Redesigning an Antibody Fv Against a Bacterial SET Domain Protein

The target is a SET domain-containing protein from Brevibacillus, a relative of the enzymes best known for methylating lysines. The binder is an antibody Fv whose heavy and light variable chains are called HC and LC here. Residues are numbered sequentially along each chain as shown.

Target sequence: MLRIEYIEGKGRGVIAAKNIKQGTIIERSPVIVIPQNEIPYIFNTVLINYSFSWGSNETAIALGCGSLYNHSYHPNATYYTRIDDMCIVFQALENIQAGQEITIDYGWHPNAFVWE

Starting design, HC and LC: VH: DVQLQESGPSLVKPSQTLSLTCSVTGDLVSSNSWSWIRKFPGNRLEYMGYVLPKANIYYNPSLKSRISITRDTSKNQYYLDLNSVTTEDTATYYCANLGLDYWGQGTLVTVSA VL: DIVLTQSPATLSVTPGNSVSLSCRASQSVDLPVHWYQQKSHESPRLLIKYSSTRESGIPSRFSGSGSGTDFTLSINSVETEDFGMYFCQQPLYYTMTFGGGTKLEIK

A model of the two together, with the target as the first chain:
Amino acid sequence: MLRIEYIEGKGRGVIAAKNIKQGTIIERSPVIVIPQNEIPYIFNTVLINYSFSWGSNETAIALGCGSLYNHSYHPNATYYTRIDDMCIVFQALENIQAGQEITIDYGWHPNAFVWE
Amino acid sequence: DVQLQESGPSLVKPSQTLSLTCSVTGDLVSSNSWSWIRKFPGNRLEYMGYVLPKANIYYNPSLKSRISITRDTSKNQYYLDLNSVTTEDTATYYCANLGLDYWGQGTLVTVSA
Amino acid sequence: DIVLTQSPATLSVTPGNSVSLSCRASQSVDLPVHWYQQKSHESPRLLIKYSSTRESGIPSRFSGSGSGTDFTLSINSVETEDFGMYFCQQPLYYTMTFGGGTKLEIK
């Protein structure tokens, strides 16, 4: 279904192993939640670069392939959190052919404020 | 081997927007966390803000109404915009990674009429 | 907000002597401070993480200690290349503050 490959110039990425139709749930990635008071301990580690925002003041590491999808401004997938289910869901925005990289928009926002 | 280099104007007039570019080689802007720091005359350092790949952005509360940090992954660059500058914003501006173990060379920006 | 107070502001030393630089936090910090060196016309260089962990390539004459509110950078047998500014920094993502610095200069 999914495979992890090295992609030149991008490091590891997630590749579709089969054709994926638009709207398909690609993956429901369980998360390890890092409580607010523990974030400082991962802040200067590689883990911070794989983390997602979680709730109002936490961060999460997605399991499976969830923390390994690369960024694109023209992504073929999207993601959203399910707080009650403790997962991040990845969903196809368009048809994805076998062999194509699955990408998401990491969502940097000008003027966003977090962590007060 | 990660290298960062600041570029932008050395002189900005009061009330204008200060805009700086950090060019990154040896690593991906989209996959890492990045910071802006400035050093005022008199050697005081101020952490301005940072961006994480998939998590939210932090802005220093003293700047949060005026600052934005953005990126362009196609150019492997990230940016600082500081609005409504005054002479008190005169400083040497540095880009750096989040851990502050890689720094740019710094660029002096003077705000004066 | 956490204020880091470094003392002394200026420290004059003859090469070969040992010195200690102080960093005091206004309240106990969750993580110990980092220490940076900045020489004239250079960018800051990370010396010590988490109060006492020396970065790769940093000479063993640099060491750090302390916890809670009181932190110390020690330079044993100062060399001429050690002169410059020294900053402590708290690495907490929600406060991200630097001390005011100590200038180490030749006596």

The site on the target combines a greasy, aromatic surface (I39, P40, Y41, F43, I48, W108, F113, W115) with polar spots at N44, N49, S51 and S53. In the starting design, HC L52 and L98 pack on I48, and L98 also reaches F43, as do HC Y50 and LC Y93 and M96. HC S33 hydrogen-bonds to N49, while LC L31 lies against P40 and Y41. All of this comes from computation: the structures are models, and every change in binding is a prediction that no experiment has tested. Each mutant below is built from the best design so far and compared with it.

The first mutant carries HC L52I, in CDR-H2, and LC Y93S, in CDR-L3. The calculation neither favors nor disfavors it, and the best design so far is kept. I52 packs on target I48 just as L52 does. Y93 touches I39, P40, F43 and W115, whereas S93 keeps only F43. The lost aromatic contacts probably contribute little to predicted binding.

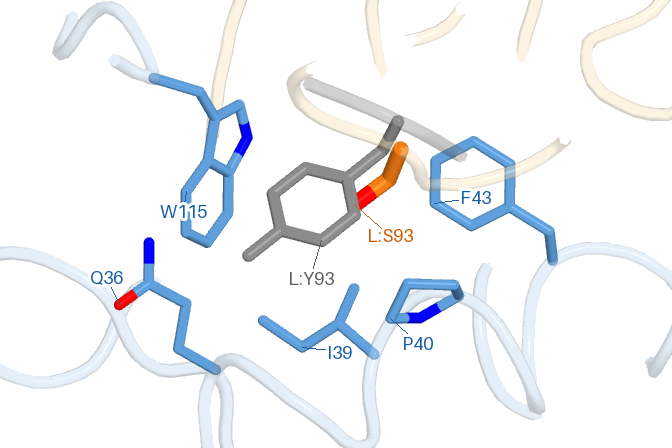
LC Y93S beside target I39, P40, F43 and W115, with the old side chain gray, the new one orange and the target blue. Here and below, any dashes link polar atoms that lie close in one sampled model; a bond that most other predictions lack is treated as absent in the text.

The next mutant combines HC V51N and HC K54L, both in CDR-H2. It is strongly disfavored by the calculation and is not carried forward. V51 has no steady target contact, and N51 gains a hydrogen bond to W108. L54 still packs on S51, F52 and Y106, as K54 does, and adds Y50. Yet HC N32 and the backbone of S33 lose their hydrogen bonds to N49, and L28 loses K10. Putting a polar residue at 51 and removing the charge at 54 may both hurt; the pair cannot be separated.

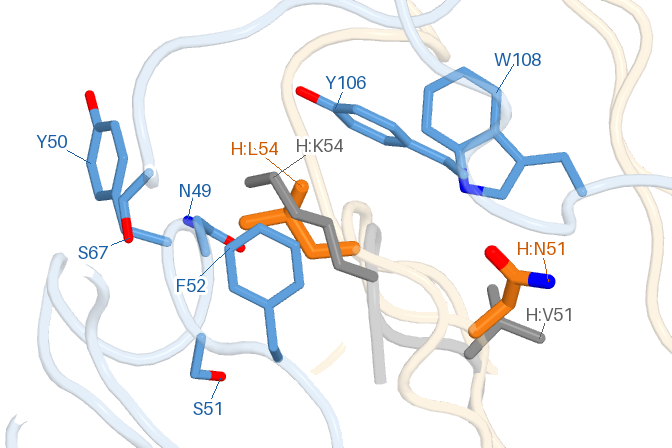
HC K54L and V51N beside target S51, F52, Y106 and W108.

LC L31I, in CDR-L1, is now paired with LC Y93S. The calculation sees no real difference, so the best design so far stands. I31 packs on P40 and Y41 exactly as L31 does, a swap of one aliphatic side chain for another. S93 is left with only slight contact with P40 and F43, while HC Y58 and LC Y94 move onto W115. These new contacts may make up for the lost tyrosine.

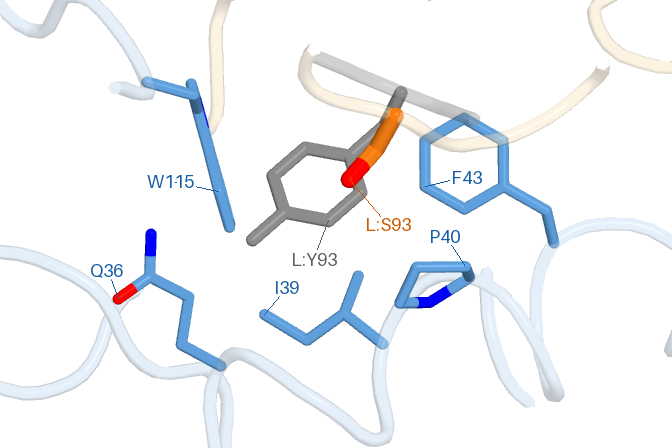
LC Y93S beside target I39, P40, F43 and W115, in the mutant that also carries L31I.

Two prolines enter CDR-H2 in the mutant with HC Y50P and HC N56P. It ranks level with the best design so far, which is retained. P50 still packs on F43. N56 gives up its hydrogen bond to S53, and P56 instead packs on S53, T59, F113 and W115. Greasy contact may be offsetting the lost hydrogen bond, though the two mutations were not tried apart.

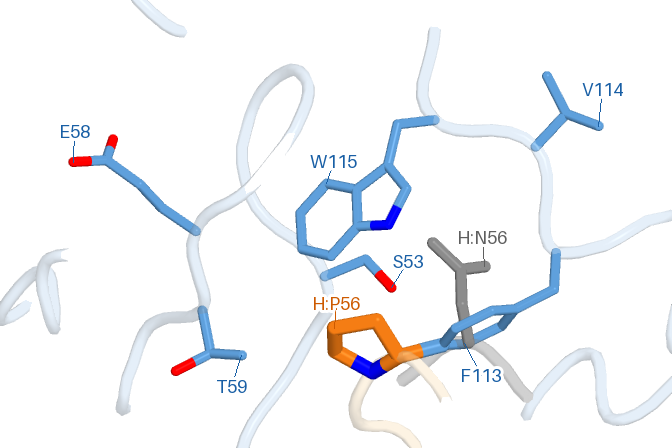
HC N56P beside target S53, T59, F113 and W115.

HC S33D changes a single residue in CDR-H1. The calculation disfavors it heavily, and it is dropped. S33 hydrogen-bonds to N49 through both its backbone and its side chain; with D33, the model no longer places the binder with any confidence, so there are no new contacts to read. A larger, charged side chain may not be tolerated where a small hydroxyl fits.

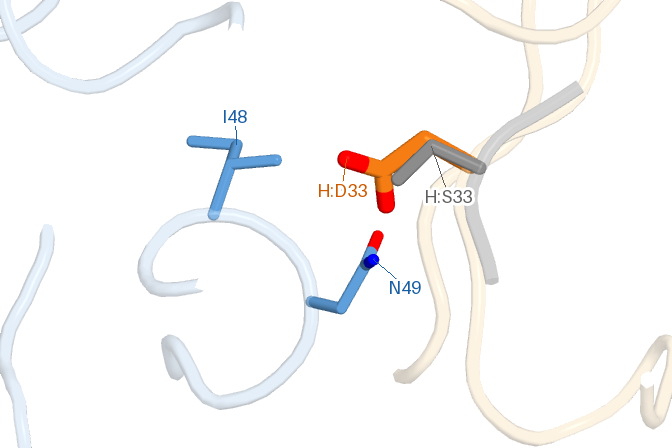
HC S33D, laid onto the earlier design's pose, beside target I48 and N49.

Four mutations come together in the next mutant: HC L52I and A55I in CDR-H2, LC L31I in CDR-L1 and LC Y93L in CDR-L3. Overall, it is neither favored nor disfavored, and nothing is carried forward. I52 and I31 keep the contacts of the leucines they replace. A55 only grazes S53, whereas I55 packs on I48, S51, T59 and W115. L93 holds I39, F43 and W115 but lets go of P40. Meanwhile HC N56 loses its hydrogen bond to S53 and HC L98 its contact with I48, which may cancel the added greasy surface.

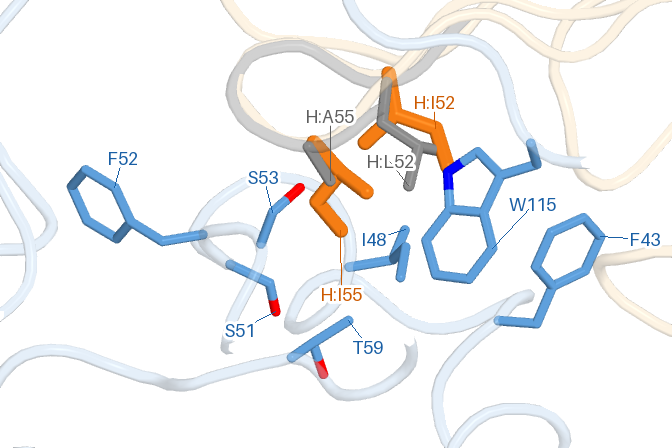
HC A55I and L52I beside target I48, S51, T59 and W115.

The LC mutations P32L, in CDR-L1, and P91A, in CDR-L3, are made together. The mutant is favored by the calculation and becomes the best design so far. P32 has no steady contact, while L32 packs on P40 and Y41. A91 makes only light contact, as P91 does, and LC D30 gains a hydrogen bond to Y41 as L31 gives up that residue. The new greasy contact from L32 is a likely contributor, but P91A is not isolated.

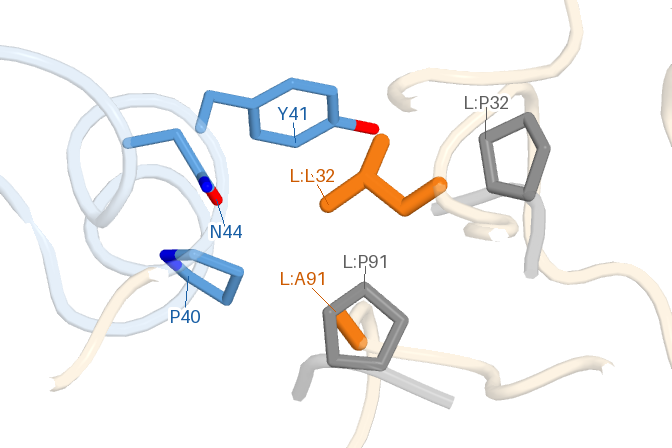
LC P32L and P91A beside target P40, Y41 and N44.

HC S33L returns to the CDR-H1 serine. It is strongly disfavored, and the best design so far is unchanged. As before, S33 pairs with N49 through backbone and side chain, and with L33 the model finds no reliable placement for the binder. Leucine is bulkier than serine and cannot hydrogen-bond through its side chain, which may be why this polar spot rejects it.

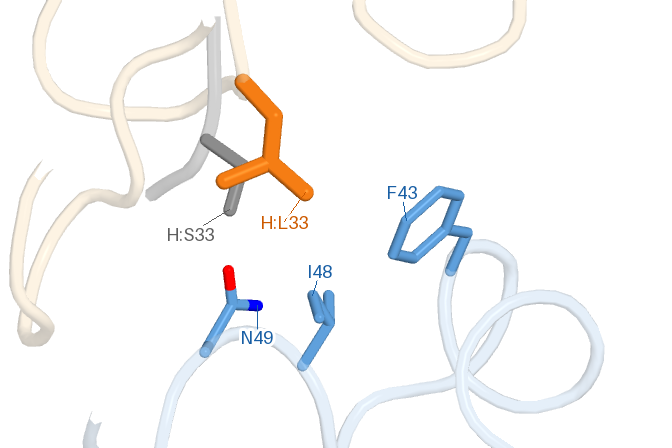
HC S33L beside target F43, I48 and N49.

HC K54I and HC N56F sit close together in CDR-H2. Their mutant is disfavored by a wide margin and set aside. I54 packs on F52 and Y106 as K54 does, so the listed contacts alone do not explain the loss. F56 trades the hydrogen bond to S53 for packing on W115. Elsewhere, HC L98 loses F43, LC L32 loses P40, and the backbone of HC L52 loses its hydrogen bond to W108. Loss of the lysine's charge, the bulk of phenylalanine, or both could be responsible.

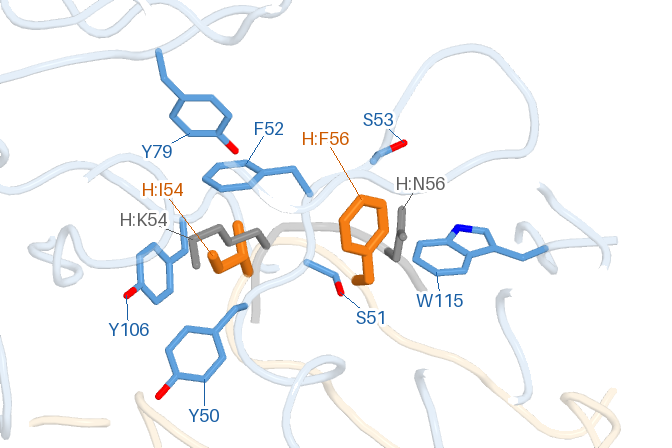
HC K54I and N56F beside target F52, S53, Y106 and W115.

HC S30A, in CDR-H1, removes one hydroxyl. The predicted effect is negligible, and the best design so far remains in place. S30 and A30 alike graze H71 and Y106 without settling on either. The hydroxyl makes no listed hydrogen bond to the target, so losing it probably costs little.

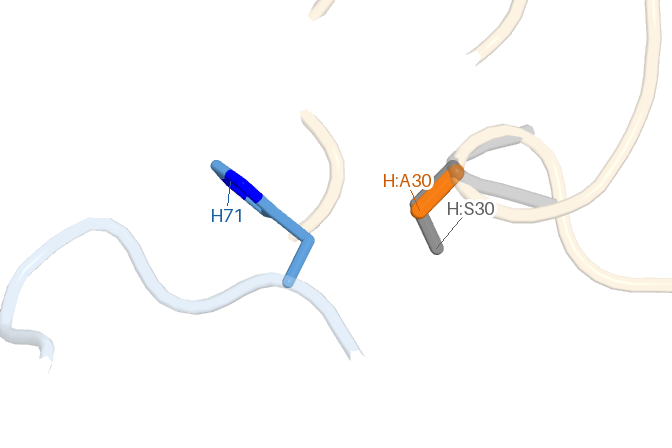
HC S30A beside target H71.

HC Y59L lies near the end of CDR-H2. The calculation has no preference between leucine and tyrosine here, and the mutation is not kept. Y59 has no steady contact, while L59 packs on V114. One extra greasy contact at this edge apparently adds little.

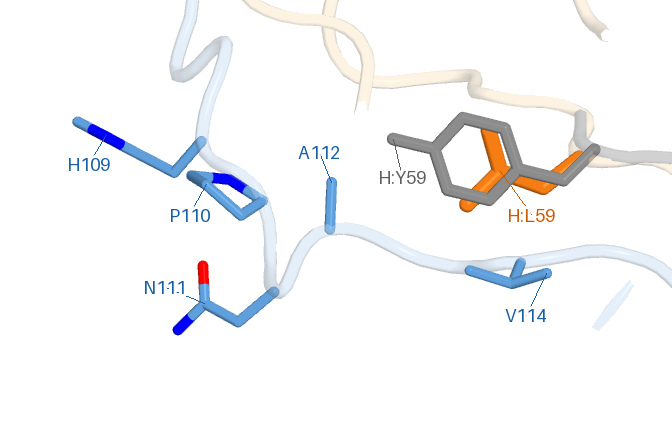
HC Y59L beside target A112 and V114.

LC L32Y changes the CDR-L1 position that now holds leucine. It is disfavored by the calculation, so L32 stays. L32 packs on P40 and Y41; Y32 keeps Y41, takes up N44 and leaves P40. LC D30 loses its hydrogen bond to Y41, although the side chain of LC Y50 gains one to the backbone of N44. The aliphatic side chain seems to suit this greasy spot better than the larger, more polar tyrosine.

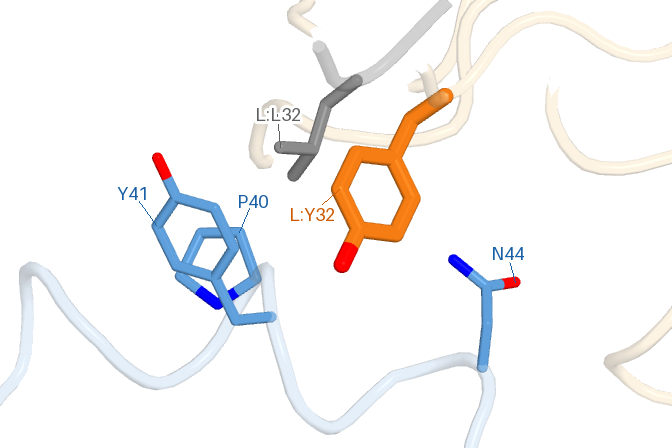
LC L32Y beside target P40, Y41 and N44.

HC A55W, in CDR-H2, is joined by LC M96L, in CDR-L3. The calculation disfavors the pair, and neither is carried forward. A55 only skims S53, Y106 and W108, while W55 packs on F52, S53 and F113. M96 packs on F43, but L96 has no steady contact, and LC L32 also loses P40. Tryptophan's bulk may disturb its surroundings, or the lost methionine contact may matter more; this mutant cannot say which.

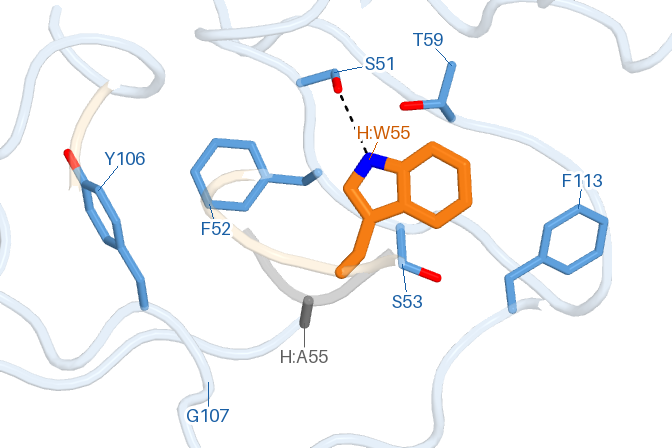
HC A55W beside target F52, S53 and F113.

The next mutant has HC S30A and N32S in CDR-H1, HC G99A in CDR-H3 and LC L92M in CDR-L3. It is favored, and all four mutations pass into the best design so far. A30 now packs on W108, where S30 only grazes H71 and Y106. S32 gives up N32's hydrogen bond to N49. At N44, A99 replaces a backbone hydrogen bond from G99 with side-chain packing. L92 touches P40 and Y41, and M92 keeps only Y41. Small greasy contacts may outweigh the lost hydrogen bonds, but S30A alone had no clear effect, and the gain cannot be assigned to any one mutation.

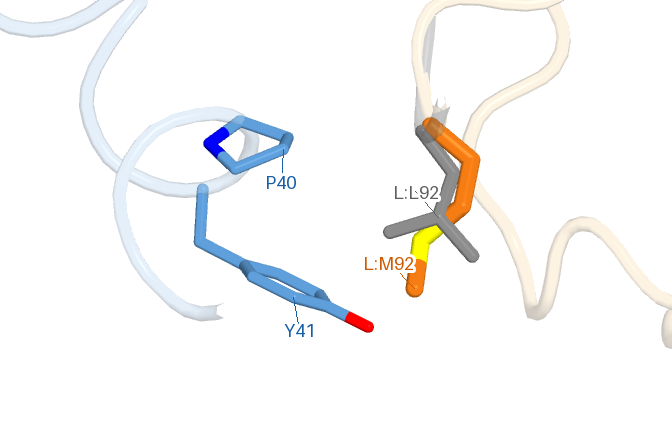
LC L92M beside target P40 and Y41.

HC Y50L, in CDR-H2, and LC Y94R, in CDR-L3, are tested together. The mutant is disfavored, and both tyrosines remain. Y50 packs on F43, while L50 loses that residue and only grazes W115. R94 moves from I39 to W115, and HC K54 gains a hydrogen bond to the backbone of S67. Losing an aromatic partner for F43 may be part of the cost, though Y94R could share it.

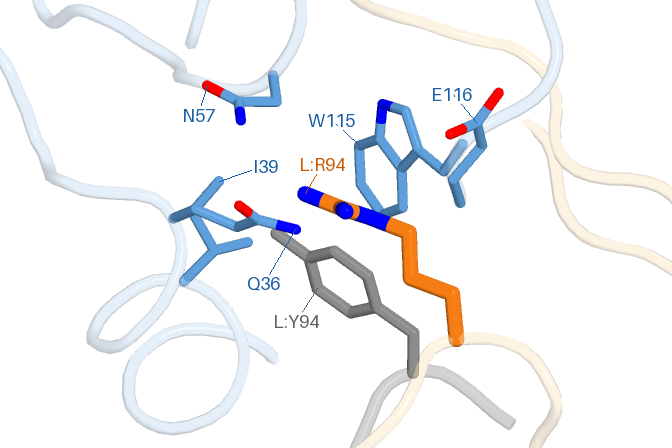
LC Y94R beside target I39 and W115.

HC S31Q, in CDR-H1, and LC M92R, in CDR-L3, both add longer polar side chains. The calculation rates this mutant about equal to the best design so far, which does not change. S31 scarcely meets N49; Q31 hydrogen-bonds to N70 and to the backbone of K10. R92 still packs on Y41 and adds a hydrogen bond to it. The cost of stripping water from these polar groups may offset the new bonds.

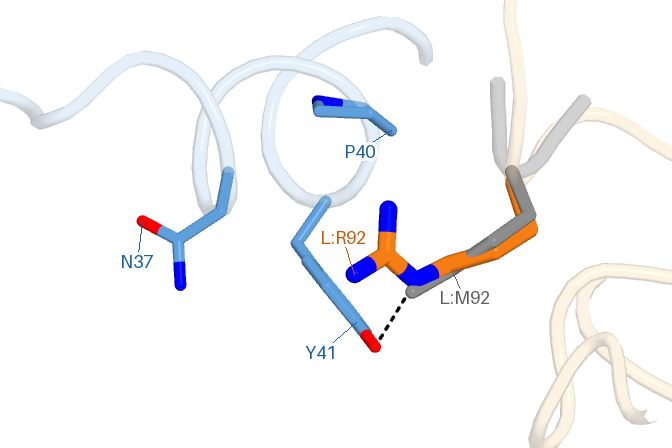
LC M92R beside target P40 and Y41.

LC Y50T shortens a side chain in CDR-L2. It makes no meaningful difference to the prediction, and Y50 is retained. Y50 packs on N44, whereas T50 has no steady contact. LC H34 gains a hydrogen bond to N44, which may compensate, even as LC M96 loses F43.

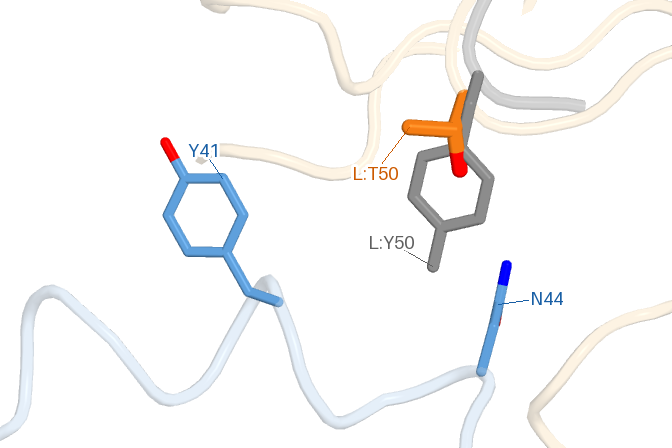
LC Y50T beside target Y41 and N44.

HC N56G, in CDR-H2, removes a whole side chain. It is strongly favored by the calculation and becomes the best design so far. N56 packs on S53 and hydrogen-bonds to it; G56 merely brushes F113 and W115. Around it, HC K54 gains Y50, the backbone of HC A55 hydrogen-bonds to W115, and LC H34 hydrogen-bonds to N44, while LC Y50 leaves N44. Burying the polar asparagine may cost more than its hydrogen bond returns, but the contacts do not fully explain so large a gain.

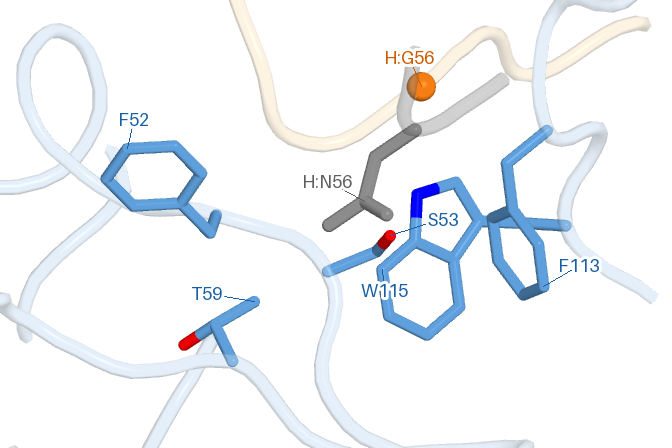
HC N56G beside target S53, F113 and W115.

This N56G mutant is the best design overall, and it is predicted to bind far better than the starting design. It differs from that design by HC S30A, N32S, N56G and G99A, and by LC P32L, P91A and L92M.

Final design, HC and LC: VH: DVQLQESGPSLVKPSQTLSLTCSVTGDLVASSSWSWIRKFPGNRLEYMGYVLPKAGIYYNPSLKSRISITRDTSKNQYYLDLNSVTTEDTATYYCANLALDYWGQGTLVTVSA VL: DIVLTQSPATLSVTPGNSVSLSCRASQSVDLLVHWYQQKSHESPRLLIKYSSTRESGIPSRFSGSGSGTDFTLSINSVETEDFGMYFCQQAMYYTMTFGGGTKLEIK

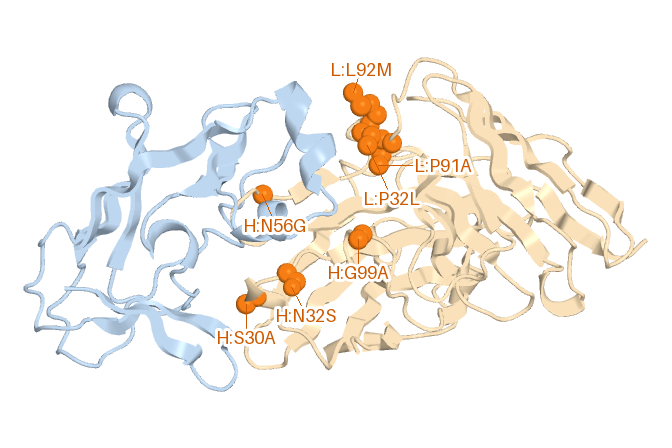
The whole final complex, with the target pale blue, the binder pale orange and the side chains that differ from the start shown as orange spheres.

What does this target want from a binder? The predictions favor, above all, a small hydroxyl side chain at HC 33 facing N49: both aspartate and leucine there are strongly disfavored, each as a single mutation. They also favor keeping lysine at HC 54, beside F52 and Y106, since both mutants with an aliphatic residue there fare far worse, although each carries a second mutation. At HC 56, glycine is the clear choice. The hydrogen bond from asparagine to S53 looks dispensable, proline is tolerated alongside Y50P, and phenylalanine appears only in a poor pair.

The greasy surface calls for fitted side chains rather than simply larger ones. Leucine at LC 32 suits P40 and Y41 better than tyrosine does. At HC 52 and LC 31, leucine and isoleucine seem interchangeable. F43 is met by HC Y50 and L98 and LC M96; mutants that lose the contact from Y50 or M96 tend to do worse, but M96 also loses it in the neutral LC Y50T mutant, so that lesson is tentative. HC 55 is best left small: isoleucine brings no gain and tryptophan appears in a disfavored pair.

Other positions are forgiving. LC Y93 can become serine or leucine, and HC Y59 and LC Y50 can be replaced with little predicted effect. Alanine at HC 30 and HC 99, serine at HC 32 and methionine at LC 92 belong to a favored set, but their separate shares are unknown. The general caution is that a new contact or hydrogen bond is not a gain in itself: several mutants here add them and rank no better, while the largest predicted improvement comes from taking a side chain away.